The target is the phenylacetic acid degradation protein PaaD, a thioesterase from Desulfurella.

Target sequence: MNVVEFLKENDQVSKWLNIDVVEAKEGYVCTQMTVRKGMLNAAGVCHGGVIFSLSDYTFAIASNIYGNVALAISANINFANAAKEGDVLIAKAKELNRTRKLGIYVITVERESDNKLIAVFNGEVFIKSESILKR

Starting nanobody, numbered sequentially along the chain: QLQLVESGGGLVQAGGSLRLSCTASGFIIPNGWFRQGPGKEREFVASIGVYSGKPYYADSVKGRFTISRDNAKNTLYLQMNSLKSEDTAVYYCAARDIYASYMTGEYAYWGKGTRVTVSS

Predicted complex (target, then binder):
């Protein structure tokens, strides 16, 4: 079992949201999610917390794929456009920098139908020597 | 050289059908069709989600056109039925750079186009 499979099997929020991992490799991760009725806020658009969760899961895969425990120490999201029920959201993580101790990531969320920017997520992790896959 | 190659255009009577194809090199994945009519700006016709496989259509072609993709042949298709004179245009195949991690809402790769003429 690799780290990506471990996260896919054990992250309950991603299962609840039905987030699919499309591609995952060192330096690049892509996930997708369809906006469902249960994800809408009071204004009838996709809840910002759901978009954050999609971004955060993508970030967790990207930062932990190397095998070491990577703990989020900073996360920020900016919302550019609303997403609606039925929209397919594509989240892509890019690793901007990784040292022995710190990793810096940007996750972009787009709507697949028109490629419109939905959100940008920035995150930083502290990297521990501990392995994420325990025996 | 990386290119998108369209084929299948031609002259057809109104009410007829044509099927366009677009084949690309292995790392370019074509997923969109656009067209440009005489004296008009290029407009969106149809796209298919690279990851989801979900089709999207302009209102003017819904119900008449069907987009599809053959992953094994890396080929994008556009089945055009019930053609109208308004459908006369040069049709372009397009692809996004699927490895771009930045906010590019734009298509990165374009074919040279194939002409469709619908006569009355």
């Amino acid at each position: 079992m690799n780290v990506v499979e471990f996260l896919k099997e054990n992250d309950q929020v991603s299962k609840w949201l039905n987030i699919d991992v499309v591609e995952a490799k060192e330096g690049y991760v892509c996930t997708q999610m369809t906006v469902r009725k249960g994800m809408l806020n009071a204004a009838g658009v996709c809840h910002g917390g759901v978009i954050f969760s999609l971004s955060d899961y993508t970030f967790a895969i990207a930062s932990n794929i190397y095998g070491n425990v990577a703990l989020a120490i900073s996360a920020n999201i900016n919302f550019a456009n609303a997403a609606k029920e039925g929209d397919v959201l594509i989240a892509k993580a890019k690793e901007l920098n990784r040292t022995r101790k710190l990793g810096i990531y940007v996750i972009t969320v787009e709507r697949e139908s028109d490629n419109k920017l939905i959100a940008v997520f920035n995150g930083e992790v502290f990297i521990k020597s501990e392995s994420i896959l325990k025996r | 050289q990386l290119q998108l190659v369209e084929s299948g255009g031609g002259l057809v009577q109104a009410g007829g059908s044509l099927r366009l194809s677009c084949t690309a090199s292995g790392f370019i994945i074509p997923n969109g069709w656009f067209r440009q009519g005489p004296g008009k700006e290029r407009e969106f016709v149809a796209s298919i989600g690279v990851y989801s496989g979900k089709p999207y259509y302009a209102d003017s072609v819904k119900g008449r056109f069907t987009i599809s993709r053959d992953n094994a042949k890396n080929t994008l298709y556009l089945q055009m039925n019930s053609l109208k004179s308004e459908d006369t245009a040069v049709y372009y195949c397009a692809a996004r750079d699927i490895y771009a991690s930045y906010m590019t809402g734009e298509y990165a790769y374009w074919g040279k186009g194939t002409r469709v003429t619908v006569s009355s």

All structures and binding outcomes described here are computed predictions, not measurements.

The first variant combines G49→T and I98→W. In the starting design, G49 grazes target E112, and the I98 backbone hydrogen-bonds to target Y28 and K92. For this variant, predicted binding deteriorates sharply. No reliable complex emerges, perhaps because one or both larger side chains lack room, and the starting design remains the current lead.

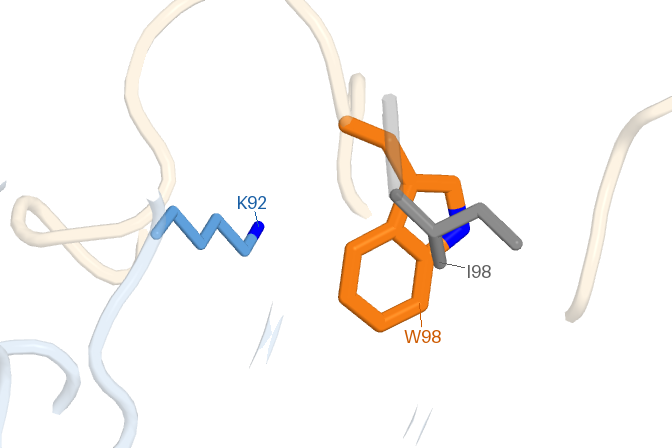
I98→W is overlaid on the earlier pose beside target K92, with the old side chain gray, the new one orange and the target blue. Each close-up shows one of several predicted models, with close polar atoms joined by dashes; a bond that most other predictions lack is treated as absent in the text.

Y56→R replaces a tyrosine that hydrogen-bonds to target E112 and rests against it and S113, while T104→R alters a marginal contact with target E110. The variant is expected to bind far less tightly than the current lead. Its placement is uncertain, which suggests that nearby glutamates are not enough to make arginines suitable.

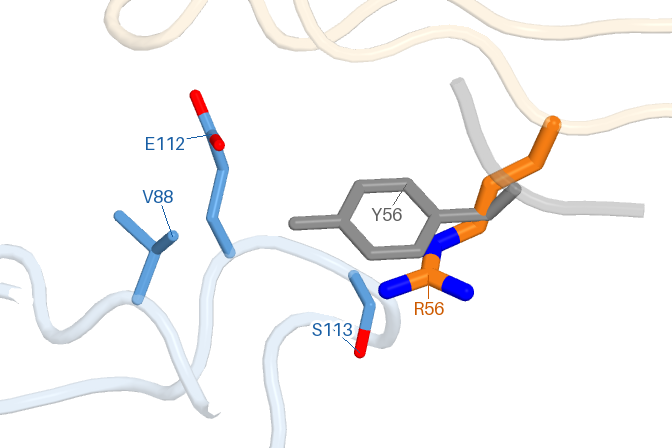
Y56→R is shown with target V88, E112 and S113.

The next mutations are Y51→Q and R96→Y. Y51 covers target V22, C30 and I90, while R96 forms a salt bridge with target E110 and a hydrogen bond with N115. Predicted affinity comes out far behind that of the current lead. No dependable pose results, plausibly because hydrophobic cover and a charge pair are removed together.

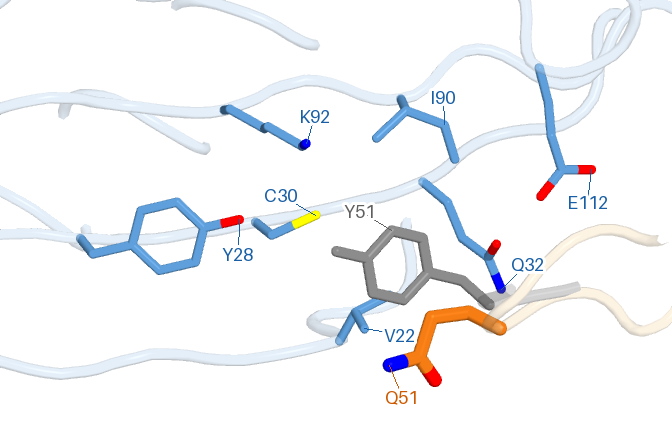
Y51→Q is overlaid on the earlier pose among target V22, C30, I90 and K92.

Y102→L alone replaces a ring lying against target K94. With this mutation, the modelled complex appears about as stable as that of the current lead, which is retained. The leucine brushes target V106 and T108, and binder G105 gains a backbone hydrogen bond to target E110, possibly offsetting the lost packing.

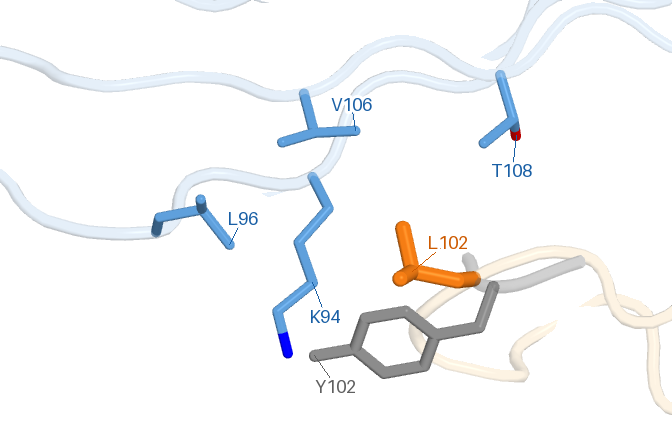
Y102→L is shown with target K94, V106 and T108.

R96→K changes the partner of target E110 and N115, and M103→N replaces a methionine resting on target T108. The pair is predicted to leave complex formation essentially unaffected and is not carried forward. Lysine preserves the arginine's contacts, while N103 hydrogen-bonds to target T108 and the I90 backbone. Binder G105 again bonds to target E110. The new bonds may only repay the cost of stripping water from polar groups.

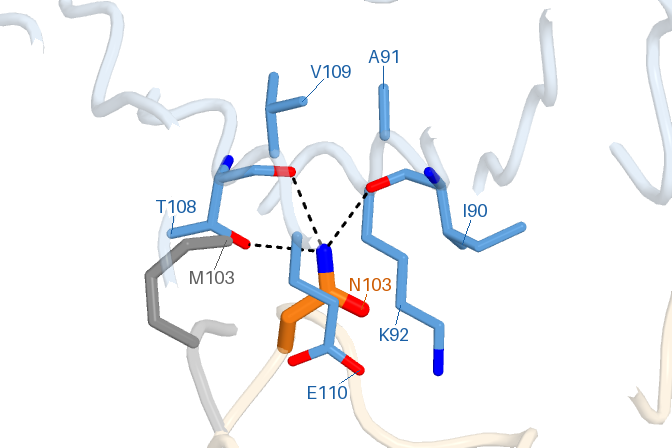
M103→N is shown near target I90, K92, T108 and E110, with the old binder overlaid on the new pose.

D97→R alters a residue with no persistent target contact, and G105→P one that only skims target N115. For this variant, computed binding deteriorates greatly, and no trustworthy pose is found. The old contacts do not explain this, although charge reversal or proline's restricted backbone could distort the binding loop.

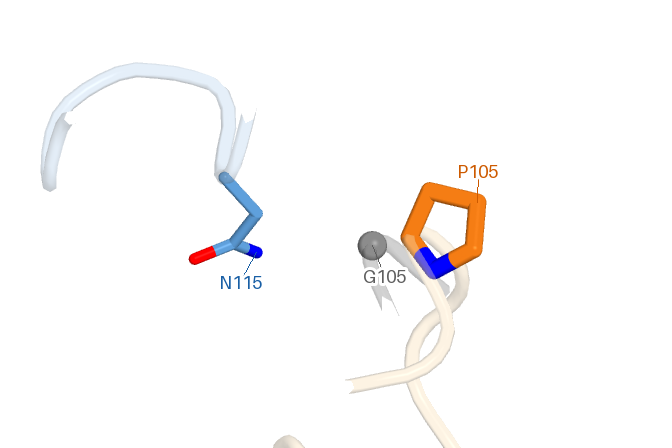
G105→P is shown beside target N115.

Another variant combines V50→L, I98→P, S101→D and Y102→L. V50 grazes target E112, the I98 backbone bonds to target Y28 and K92, and S101 and Y102 lean on target K94. The variant is expected to bind more tightly than the current lead and takes its place. P98 keeps the backbone bonds, D101 forms a salt bridge with target K94, and binder Y51 gains a backbone hydrogen bond to target E112. Both leucines make only light contact. The salt bridge may help, but its contribution is not isolated.

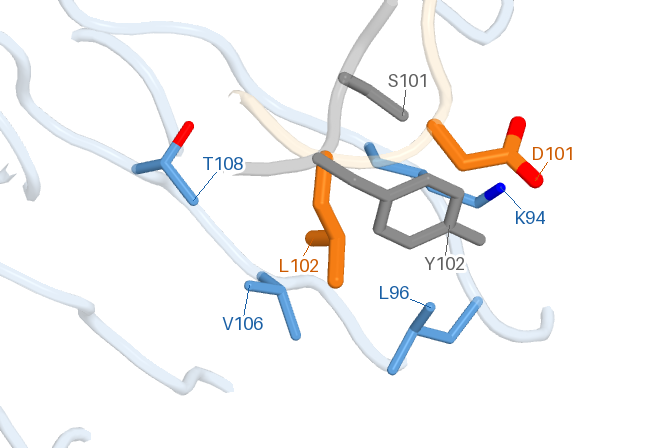
Y102→L and S101→D are shown with target K94, V106 and T108.

On this background come R96→Y, P98→L, D101→Y and M103→L. R96 and D101 pair with target E110 and K94 respectively, P98 bonds to target Y28 and K92, and M103 contacts target T108 and E110. Predicted affinity falls far behind that of the current lead. The binder cannot be placed reliably, possibly because bulky rings replace its salt-bridging side chains.

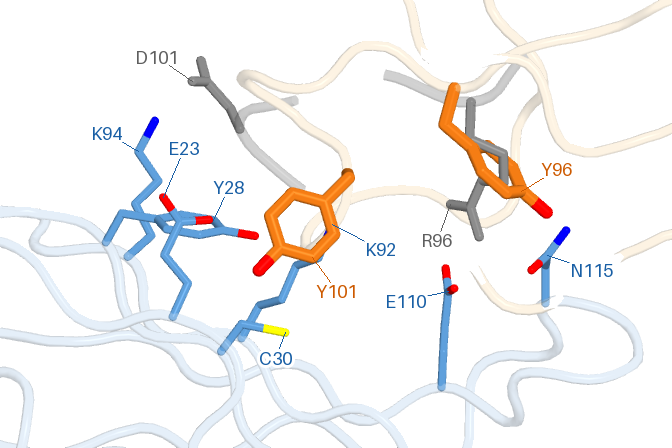
R96→Y and D101→Y are overlaid on the earlier pose near target K92, K94, E110 and N115.

M103→Y changes the residue lying against target T108 and E110, while A108→P changes a binder position without lasting target contact. Carrying both, the modelled complex appears far more stable, and the variant becomes the current lead. Y103 spans target T108 and L117, the binder's A100 backbone bonds to target K92, and D101 bonds to target T108 while approaching the like-charged E110. Binder P98 loses its bond to target Y28, and R96 its packing against target N115. The broad ring may seat the loop better, although the proline could also shape it.

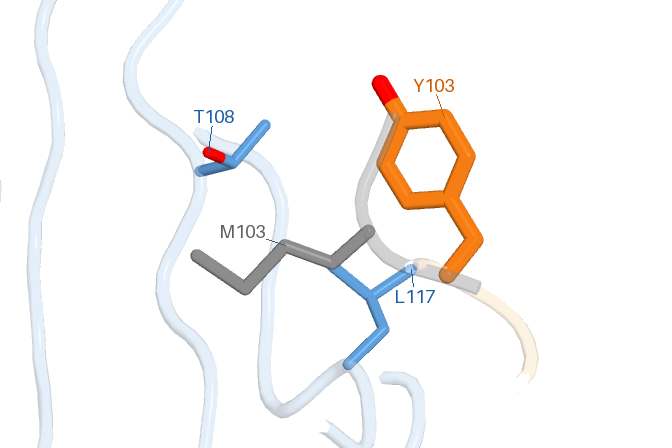
M103→Y is shown with target T108 and L117, with the old binder overlaid on the new pose.

Y99→G and D101→S follow. Y99 now hydrogen-bonds to target E23 and lies against Y28, while D101 engages target K94 and T108. These mutations are predicted to strongly disfavor complex formation. G99 makes no sustained contact, S101 merely rests on target K94, and binder R96 loses its hydrogen bond to target N115. Removing the ring may deprive the loop of an anchor, though this pair cannot separate the effects.

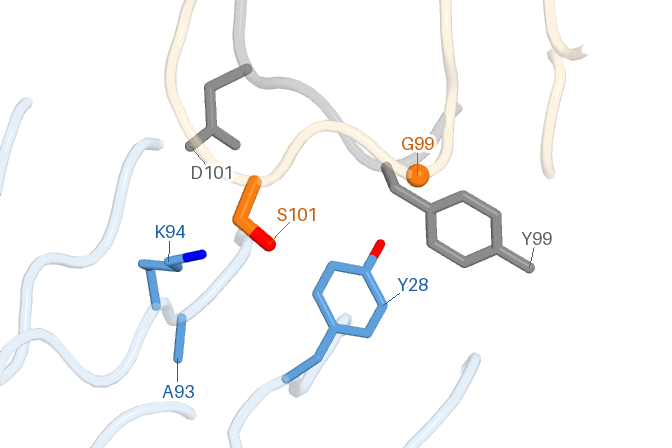
D101→S and Y99→G are shown with target Y28, A93 and K94, with the old binder overlaid on the new pose.

D101→N alone neutralizes an aspartate that pairs with target K94, hydrogen-bonds to T108 and sits close to E110. Predicted binding improves, making this variant the current lead. N101 retains the hydrogen bond and packing with target T108. Relief of repulsion from target E110 probably outweighs the lost salt bridge.

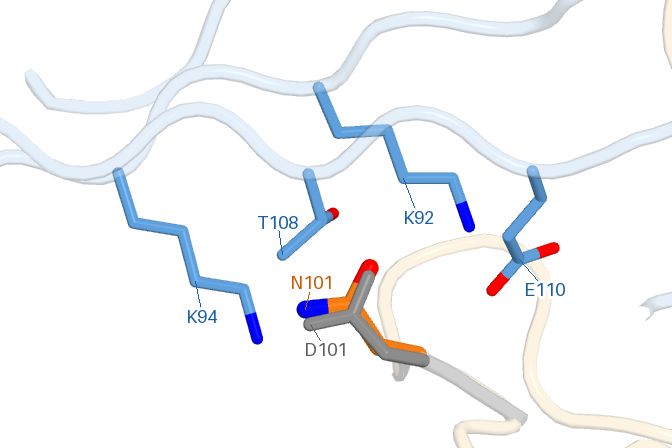
D101→N is shown among target K92, K94, T108 and E110.

The next variant carries K54→S, P98→D, A100→E and Y107→L. K54 hydrogen-bonds to the backbone of target G86, the P98 and A100 backbones bond to target K92, and Y107 brushes target N115. It is expected to bind much less tightly than the current lead, and no credible pose emerges. Lost proline rigidity or added negative charge near target E23 could be responsible.

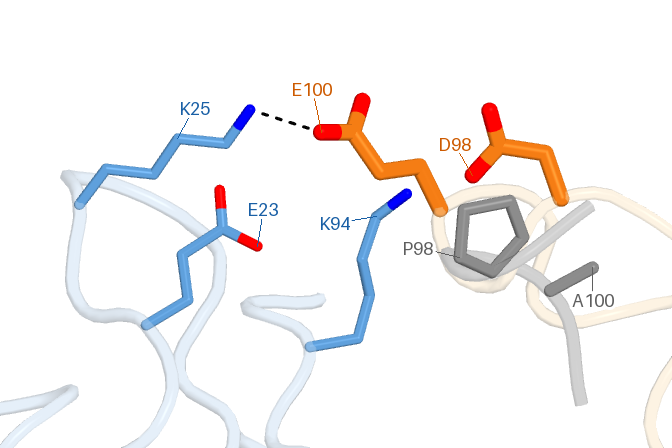
P98→D and A100→E are shown with target E23, K25 and K94.

N31→D, L50→V, N101→S and Y103→G are introduced together. N31 has no regular partner, L50 skims target E112, N101 bonds to target T108, and Y103 covers target T108 and L117. Computed affinity comes out far behind that of the current lead. S101 still bonds to target T108 and the G103 backbone reaches E110, but the ring's packing disappears, as does binder K54's bond to target G86. Reduced surface coverage is a plausible cause.

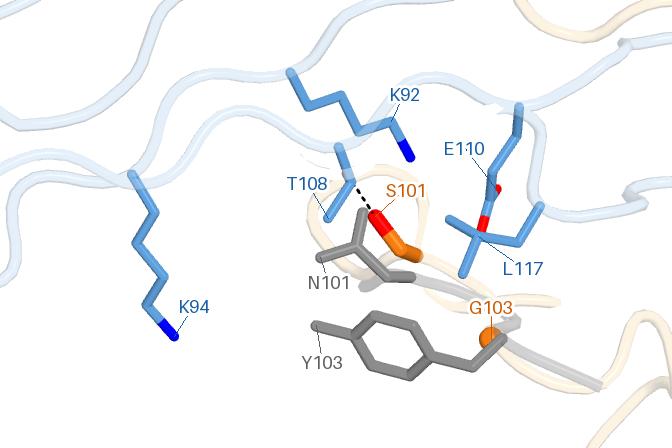
N101→S and Y103→G are shown with target T108, E110 and L117.

Y99→G by itself removes the side chain that meets target E23 and Y28. The modelled complex appears far less stable than that of the current lead. Glycine holds no contact, the pose shifts, and binder Y51, K54 and R96 lose interactions with target E112, G86 and N115 respectively. The tyrosine therefore seems to position the wider interface.

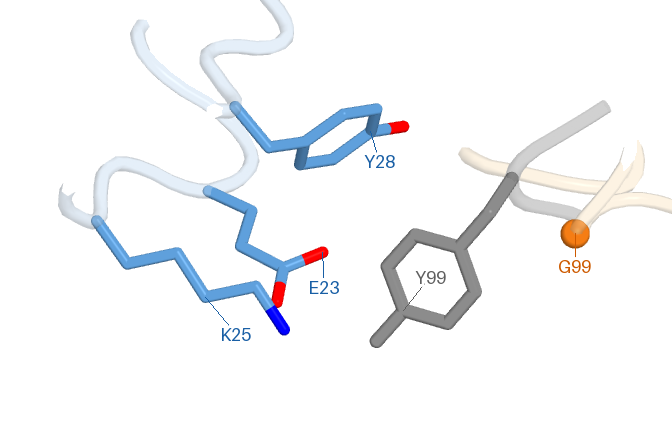
Y99→G is shown with target E23, K25 and Y28.

Y99→M replaces the same partner of target E23 and Y28, while N101→S changes the residue bonded to target T108. The combination is predicted to heavily disfavor complex formation. M99 only grazes target K25, S101 moves against K94, and the same distant interactions vanish as with Y99→G. A flexible hydrophobic chain apparently cannot stand in for the ring and hydroxyl, although the serine may contribute.

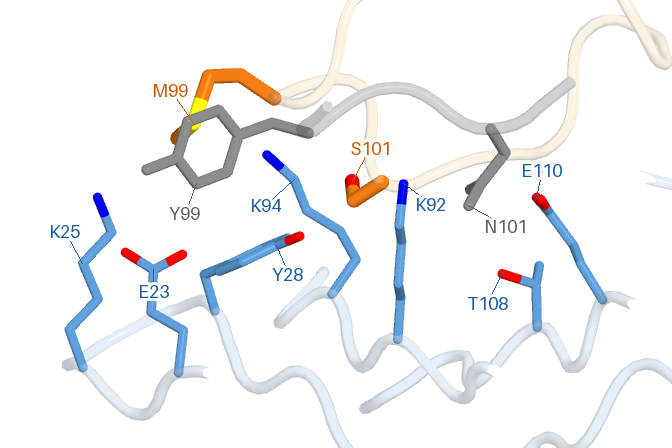
Y99→M and N101→S are shown with target E23, K25, Y28, K94 and T108.

A100→Q and N101→L alter residues that hydrogen-bond to target K92 and T108 respectively. For this variant, predicted binding deteriorates markedly. Q100 keeps its backbone bond, while L101 lies against target K92, K94 and T108 and bonds only through its backbone. Binder L102 loses its backbone bond to target E110, suggesting that the added bulk displaces the loop.

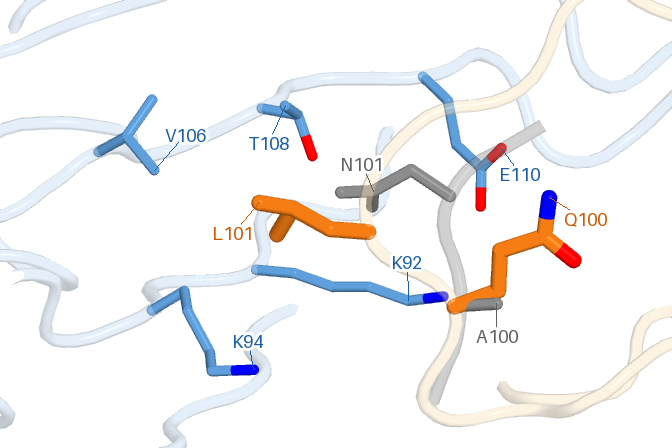
N101→L and A100→Q are shown with target K92, K94, T108 and E110.

R96→N, A100→D, N101→T and G105→S all fall in one loop. R96 engages target E110 and N115, A100 and N101 bond to target K92 and T108, and G105 skims target D114 through K116. The variant is expected to bind far less tightly than the current lead. N96 loses the salt bridge, T101 shifts to target Y28 and K94, and binder L102 no longer bonds to target E110. A weaker hold on that glutamate may be part of the cause.

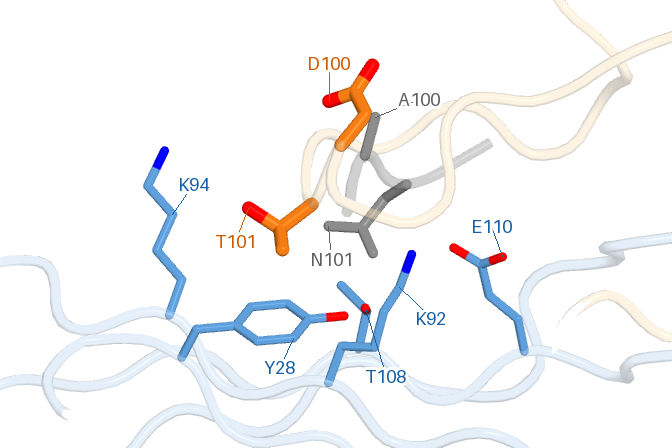
N101→T and A100→D are shown with target Y28, K92, K94 and T108.

The best design overall carries V50→L, I98→P, S101→N, Y102→L, M103→Y and A108→P. Its interface is modelled with confidence, and its predicted binding is far better than that of the starting design.

Final sequence: QLQLVESGGGLVQAGGSLRLSCTASGFIIPNGWFRQGPGKEREFVASIGLYSGKPYYADSVKGRFTISRDNAKNTLYLQMNSLKSEDTAVYYCAARDPYANLYTGEYPYWGKGTRVTVSS

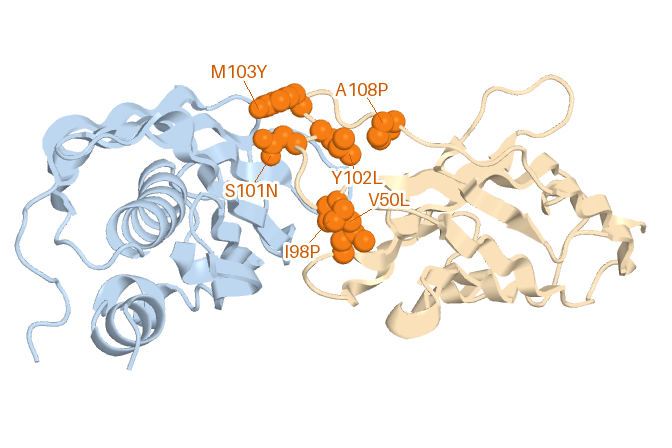
The whole final complex is shown with the target pale blue, the binder pale orange and the side chains that differ from the start as orange spheres.

Against these target strands and the adjoining loop, the predictions favor a binder anchored by tyrosines, which combine broad packing with hydrogen bonding. Y99, against target E23 and Y28, has the most direct support. Combined mutations also point to Y51 over target C30 and I90, Y56 at target E112, and Y103 across target T108 and L117. Binder S52 and K54 add hydrogen bonds to target E112 and G86.

Binder position 96 appears to need a positive side chain for target E110, whereas position 101 is best served by a compact neutral amide that bonds to target T108 without repelling that glutamate. The predictions also favor preserving the backbone bonds from binder positions 98 and 100 to target K92, and from 102 to target E110. They disfavor removing the ring at binder position 99 and, less certainly because the mutations came in groups, removing the other anchoring rings, placing bulk at 98 or 101, adding acids at 98 or 100, or combining arginine at 97 with proline at 105.